The target is a DUF7661 domain-containing protein from Nitrospirota.

Target sequence, possibly a single domain: MSDLKAESLSFDVFGRMMQAKRIDGRWQLFLVGAEGKKRPVPDVSVPPHLSAEELLTFLDDLYHEFASPSHPSVRRC

Starting minibinder sequence: NLSEEERREVPRDVQFFVEQTDDELAGLPPRQRRAFRRHRNVFRRYGDRMSIRELNQLRRRLLRRMGVRTADELRELIRRARQ

All structures and binding effects described here are computed predictions, and none has been measured.

The first design, R38Y/L58R, is a poorer predicted binder than the starting sequence. It puts an aromatic ring on the binder's third helix and a positive charge on its fourth. Neither sequence settles into a reliable position on the target, so contacts cannot explain the difference. The starting sequence remains the parent, the best design so far and the basis for further edits.

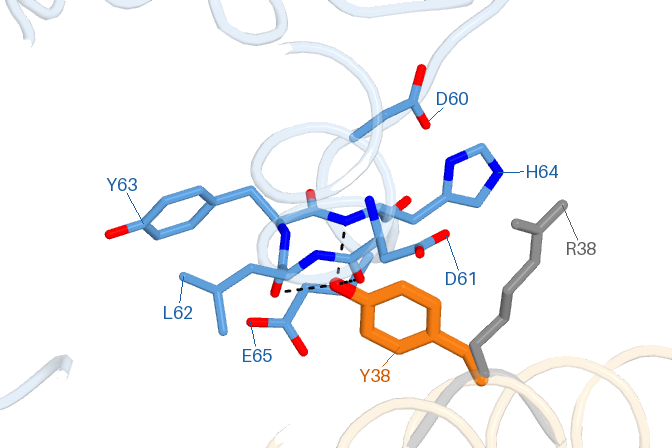
R38Y near target residues Asp60 to Glu65, with the old binder laid onto the new pose, the old side chain gray, the new one orange and the target's residues blue. In every panel, a dashed line is a polar contact in that particular model; the text counts only contacts that most of the models share.

Y46P/M50Q is predicted to diminish binding. Proline tends to disrupt a helix, here the binder's third, and glutamine makes the following loop more polar. The placement on the target is still uncertain, however, and neither edit can be singled out. Both are dropped.

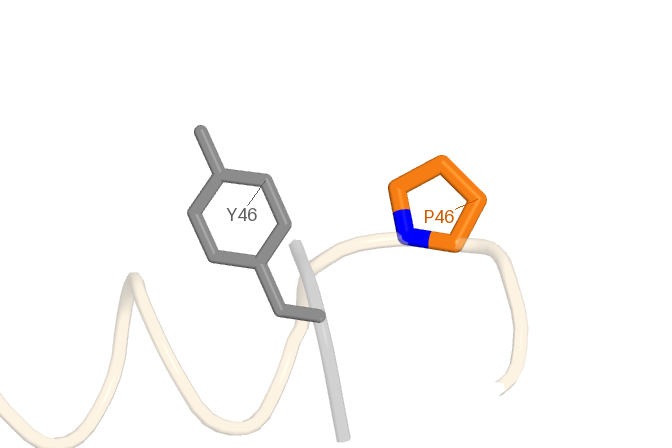
Y46P, with the old binder laid onto the new pose and no target residue near enough to draw.

A35I is predicted to boost binding greatly. Where the parent has no dependable pose, this design docks with the new isoleucine, on the third helix, resting against the target's Glu65. Glutamate has a short hydrocarbon stem beneath its charge, and isoleucine probably reaches a surface there that alanine is too small to cover. This design becomes the parent.

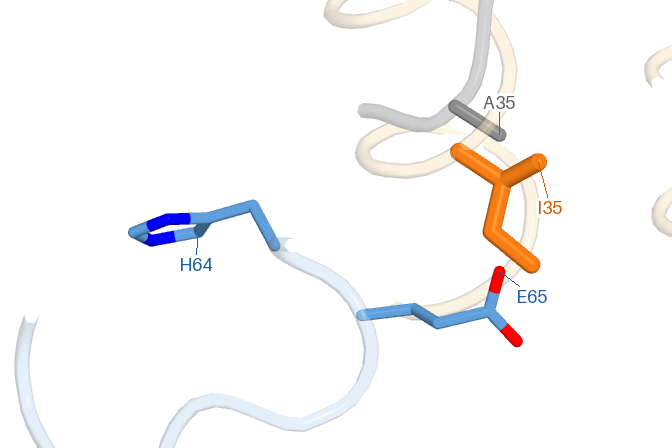
A35I beside the target's His64 and Glu65.

With R37I/V42M, both on the third helix, the design is a much poorer predicted binder. Binder position 37 makes no lasting contact as either residue. Binder Val42 lies against the target's Phe58 and Asp61, and methionine extends that contact to Leu62, while binder Arg34 loses touch with target His64. The longer side chain may push the helices out of their fit, though the loss of Arg37 could also matter. The parent is kept.

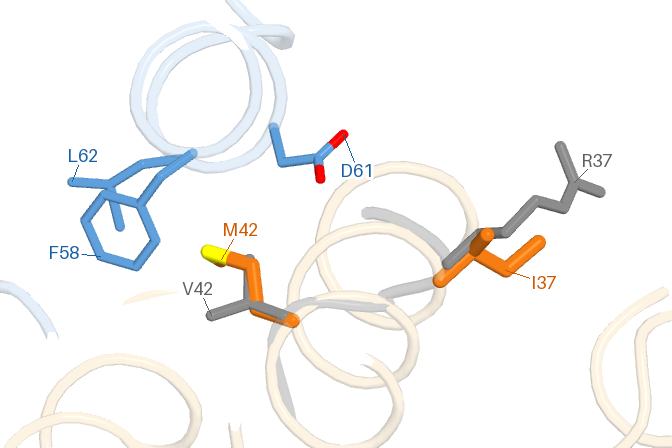
V42M and R37I, shown with the target's Phe58, Asp61 and Leu62.

R64H/R65M, on the fourth helix, is predicted to be very harmful. Binder Arg64 only grazes target Asp43, and histidine makes no stable contact. Binder Arg65 forms a salt bridge with target Glu65, which methionine can lean against but cannot pair with by charge. Binder Ile35 also loses its contact with that glutamate. Removing two positive charges beside acidic residues is a plausible cause, and neither edit is retained.

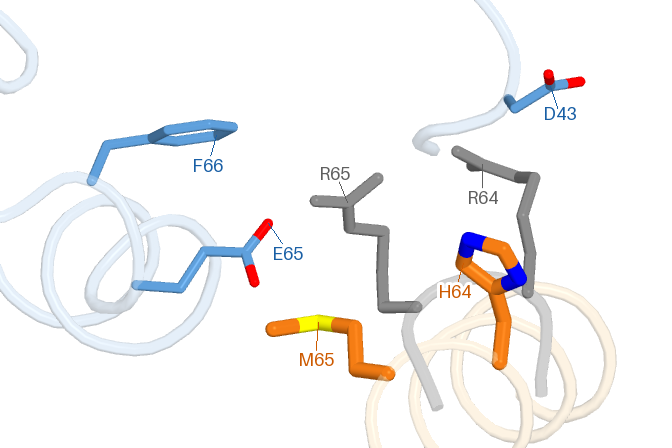
R65M and R64H with the target's Asp43, Glu65 and Phe66.

The next design, L58I, is a better predicted binder. On the fourth helix, leucine just brushes the target's Leu62, whereas isoleucine packs against it. Elsewhere, binder Asn41 gains a hydrogen bond to target Asp61, and binder Arg61 gains contact with target Tyr63 and a salt bridge to target Glu65. The two isomers are the same size, so branching nearer the backbone seems to seat this helix better. L58I joins the parent.

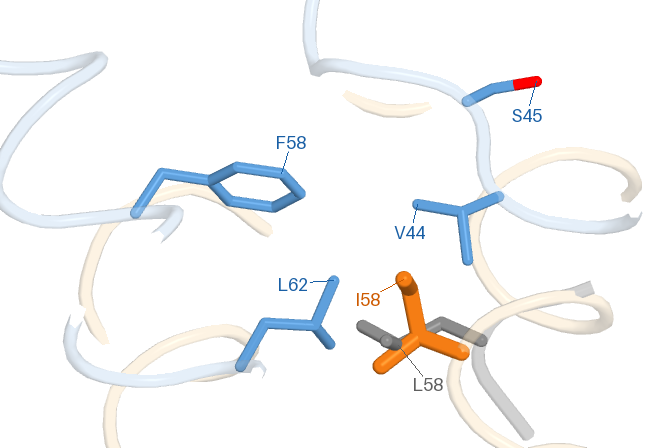
L58I among the target's Val44, Ser45, Phe58 and Leu62.

I35N/V42L is predicted to diminish binding sharply. Asparagine at binder position 35 gives up the contact with target Glu65. Leucine at 42 spreads from target Phe58 onto Asp61 and Leu62, and binder Ile58 now meets that phenylalanine too, but binder Asn41 loses its hydrogen bond. As with methionine, a larger residue at 42 touches more of the target in a design that fares worse, although each comes with a second edit that could be responsible. The parent stands.

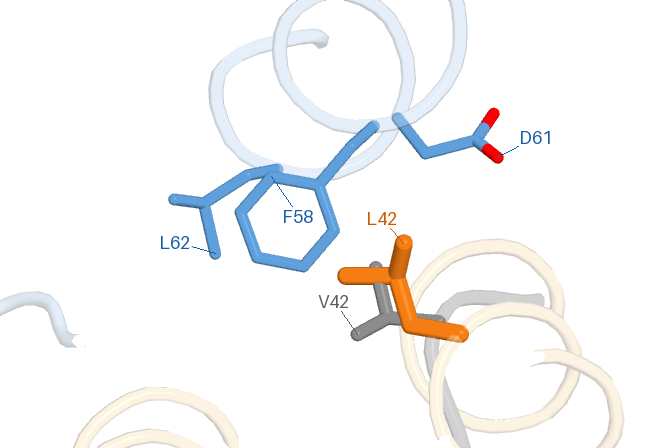
V42L against the target's Phe58, Asp61 and Leu62.

I58S proves very harmful to predicted binding. The binder's isoleucine packs against target Leu62, while the small, polar serine holds no contact. It probably leaves a gap beside a hydrophobic surface, so Ile58 stays.

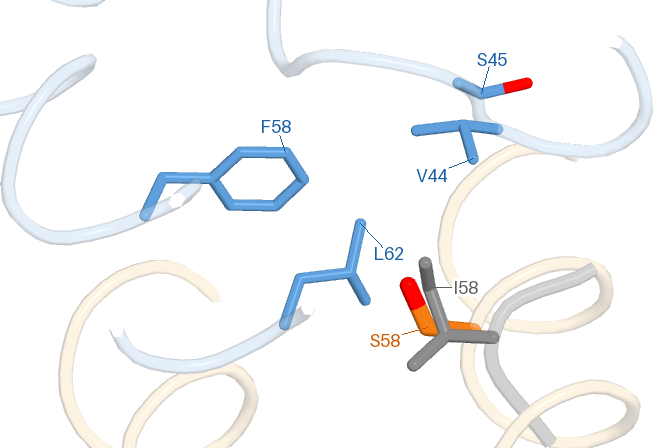
I58S with the target's Val44, Ser45, Phe58 and Leu62.

Removing a hydroxyl from the third helix with Y46F is predicted to be helpful. The binder's tyrosine lies against Pro47 and Leu50 of a target loop and Glu54 and Phe58 of a target helix, and hydrogen bonds to the backbone of that Glu54. Phenylalanine gives up the bond, keeps the packing and adds target Thr57. Binder Val42 gains contact with target Asp61 and binder Gln57 with target Val44, while binder Asn41 loses its hydrogen bond. A plain ring apparently fits this largely nonpolar site well enough to outweigh the lost bonds, and the edit is carried forward.

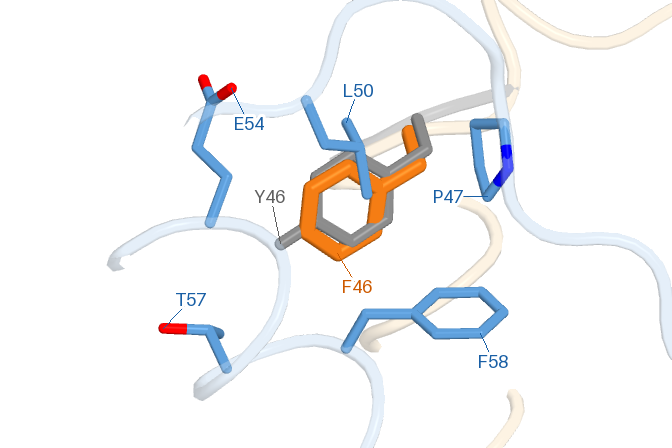
Y46F surrounded by the target's Pro47, Leu50, Glu54, Thr57 and Phe58.

R34K is predicted to be harmless but no real gain. Arginine at this third-helix position skims the target's His64 and Ala67, and lysine settles against His64. Both are long and positive, which may be why they serve about equally. The parent keeps Arg34.

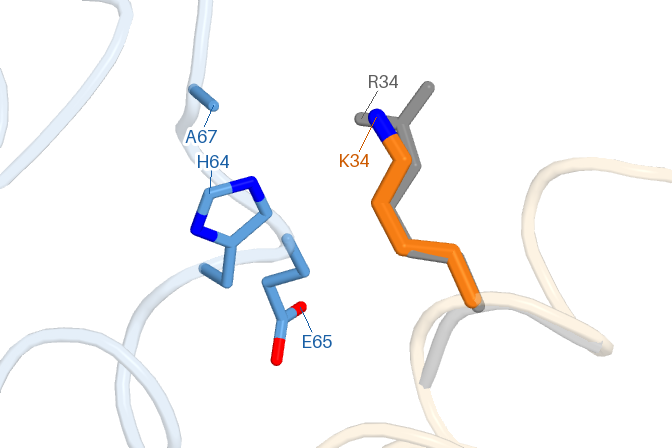
R34K near the target's His64, Glu65 and Ala67.

Combining I35H/R61V gives a far poorer predicted binder. Histidine at binder position 35 leaves target Glu65 to pack against and hydrogen bond with target His64, while binder Arg38 loses its own bond to that residue. On the fourth helix, Arg61 touches target Leu62 and Tyr63, hydrogen bonds to the Leu62 backbone and forms a salt bridge with target Glu65. The short valine does none of this. Either edit could account for the drop, since both remove a contact with the same glutamate, and both are discarded.

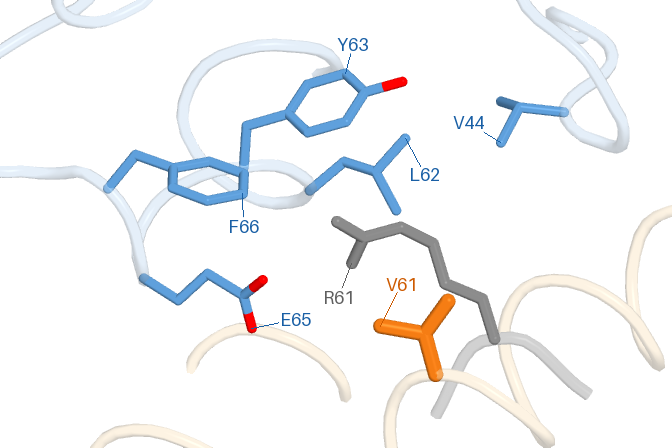
R61V with the target's Val44, Leu62, Tyr63, Glu65 and Phe66.

I35A, which restores the starting residue, is predicted to diminish binding substantially. Alanine fails to hold isoleucine's contact with target Glu65. Even with the edits added since, the binder appears to depend on a side chain that reaches this far, and Ile35 is kept.

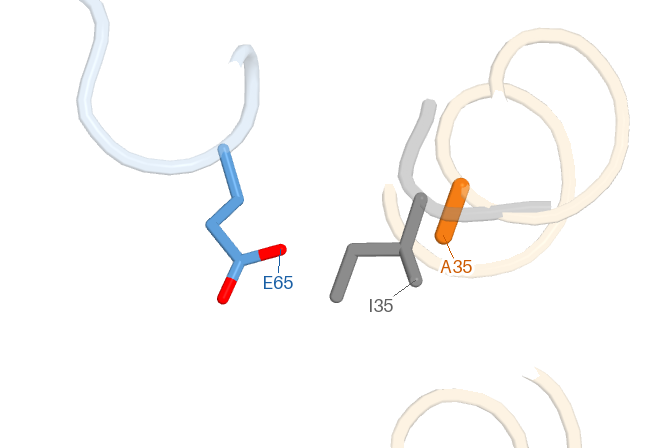
I35A opposite the target's Glu65.

For R65F, the prediction is a very harmful effect. The binder's arginine both packs against target Glu65 and forms a salt bridge with it, and phenylalanine preserves only the packing. Together with the earlier methionine design, this suggests that nonpolar bulk cannot replace the charge here. Arg65 stays in the parent.

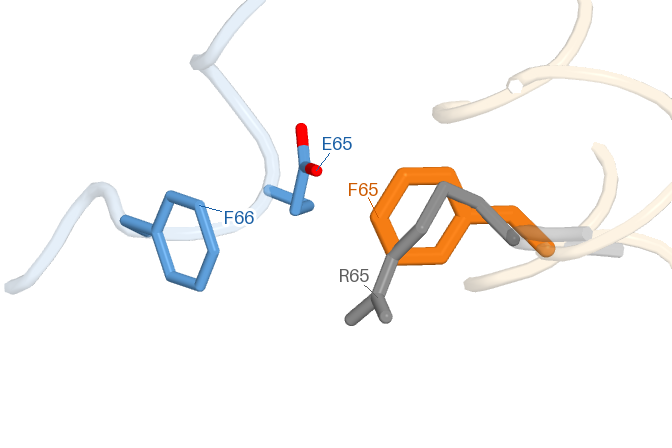
R65F beside the target's Glu65 and Phe66.

R38S/Q57V is predicted to boost binding. On the third helix, Arg38 forms salt bridges with target Asp60 and Asp61 and a hydrogen bond to His64; serine instead hydrogen bonds to the backbone of target Asp61 and Glu65. On the fourth helix, valine trades Gln57's hydrogen bonds to target Ser45 for packing along the target loop from Asp43 to Ser45. Binder Arg34 gains contact with target Glu65, binder Val42 with target Leu62, and binder Ile58 with target Val44. In exchange, binder Arg61 loses its backbone hydrogen bond and its salt bridge to target Glu65, and binder Arg65 no longer packs against that glutamate. The shorter side chains may let both helices sit closer, though their separate effects are unknown. Both edits enter the parent.

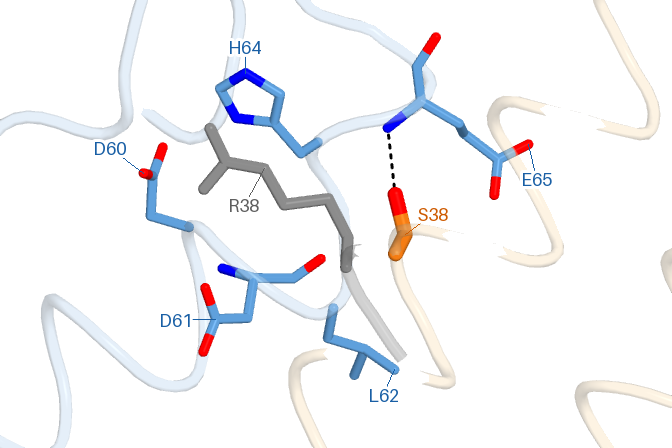
R38S with the target's Asp60, Asp61, Leu62, His64 and Glu65.

F46G makes the design a much poorer predicted binder. Glycine loses all of the ring's packing against target Pro47, Leu50, Thr57 and Phe58. The binder shifts, its Ile35 coming away from target Glu65 and its Arg45 from target Thr57. The ring seems to anchor the whole pose, and glycine may also loosen the helix. Phe46 is retained.

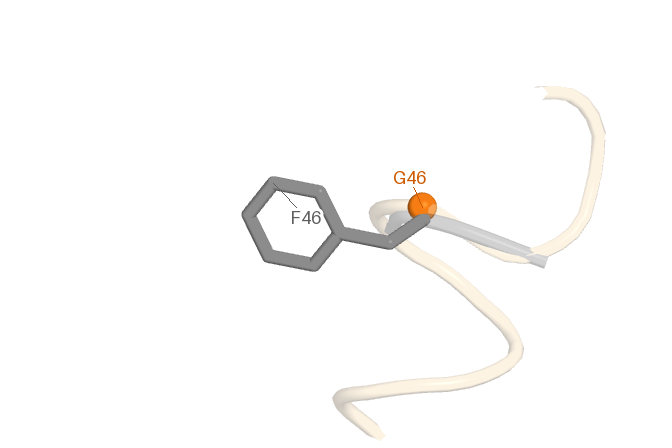
F46G, with the old binder laid onto the new pose and no target residue within drawing range.

I35R is predicted to be harmless, leaving binding about level with the parent's. Arginine keeps the packing against target Glu65 and adds a salt bridge, to no clear benefit. That packing may be what counts at binder position 35: isoleucine and arginine supply it, while alanine, asparagine and histidine do not. The parent is unchanged.

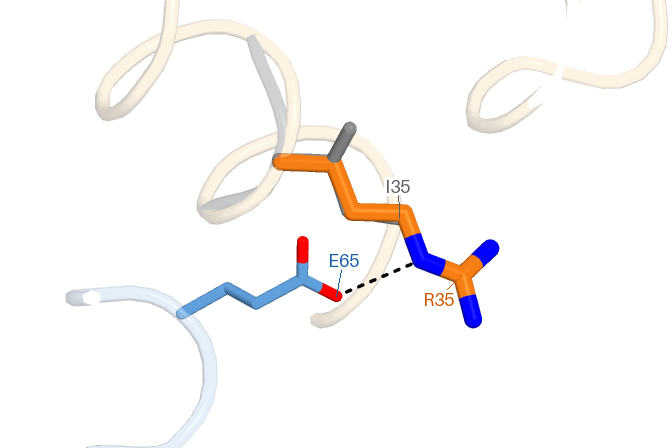
I35R next to the target's Glu65.

The best design overall carries A35I/R38S/Y46F/Q57V/L58I. It is a far better predicted binder than the starting sequence, and its interface is modelled with confidence.

Final sequence: NLSEEERREVPRDVQFFVEQTDDELAGLPPRQRRIFRSHRNVFRRFGDRMSIRELNVIRRRLLRRMGVRTADELRELIRRARQ

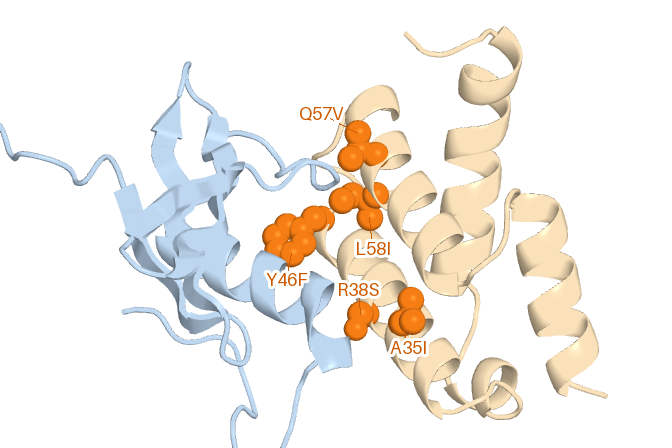
The whole final complex, with the target pale blue, the binder pale orange and the side chains that differ from the start as orange spheres.

Against this target, the predictions favor a nonpolar center built from the binder's third and fourth helices. Binder position 46 wants an aromatic ring against target Pro47, Leu50, Thr57 and Phe58, with phenylalanine preferred to tyrosine. Position 58 wants isoleucine, near target Val44 and Leu62, and position 35 needs a side chain that packs against target Glu65, such as isoleucine or arginine. Valine at 42 covers target Phe58, Asp61 and Leu62. Serine at 38, bonding to the target backbone, and valine at 57, lying along the target loop, are favored as a pair.

Around that center, the models favor positive charge facing the target's acidic residues. The evidence is clearest for binder Arg65 with target Glu65. Binder Arg61 and Arg64 also pair with target Asp43, binder Arg45 with target Asp61, and binder Arg49 with target Glu54, while the binder's own Glu54 meets target Arg26. None of these other pairs is tested alone.

The predictions argue against small residues at binder positions 35, 46 and 58 and against a nonpolar replacement for Arg65. Enlarging Val42 or shortening Arg61 also looks risky, though those edits appear only alongside others. An added contact or salt bridge does not by itself improve predicted binding, and a polar bond can be worth giving up when the packing improves.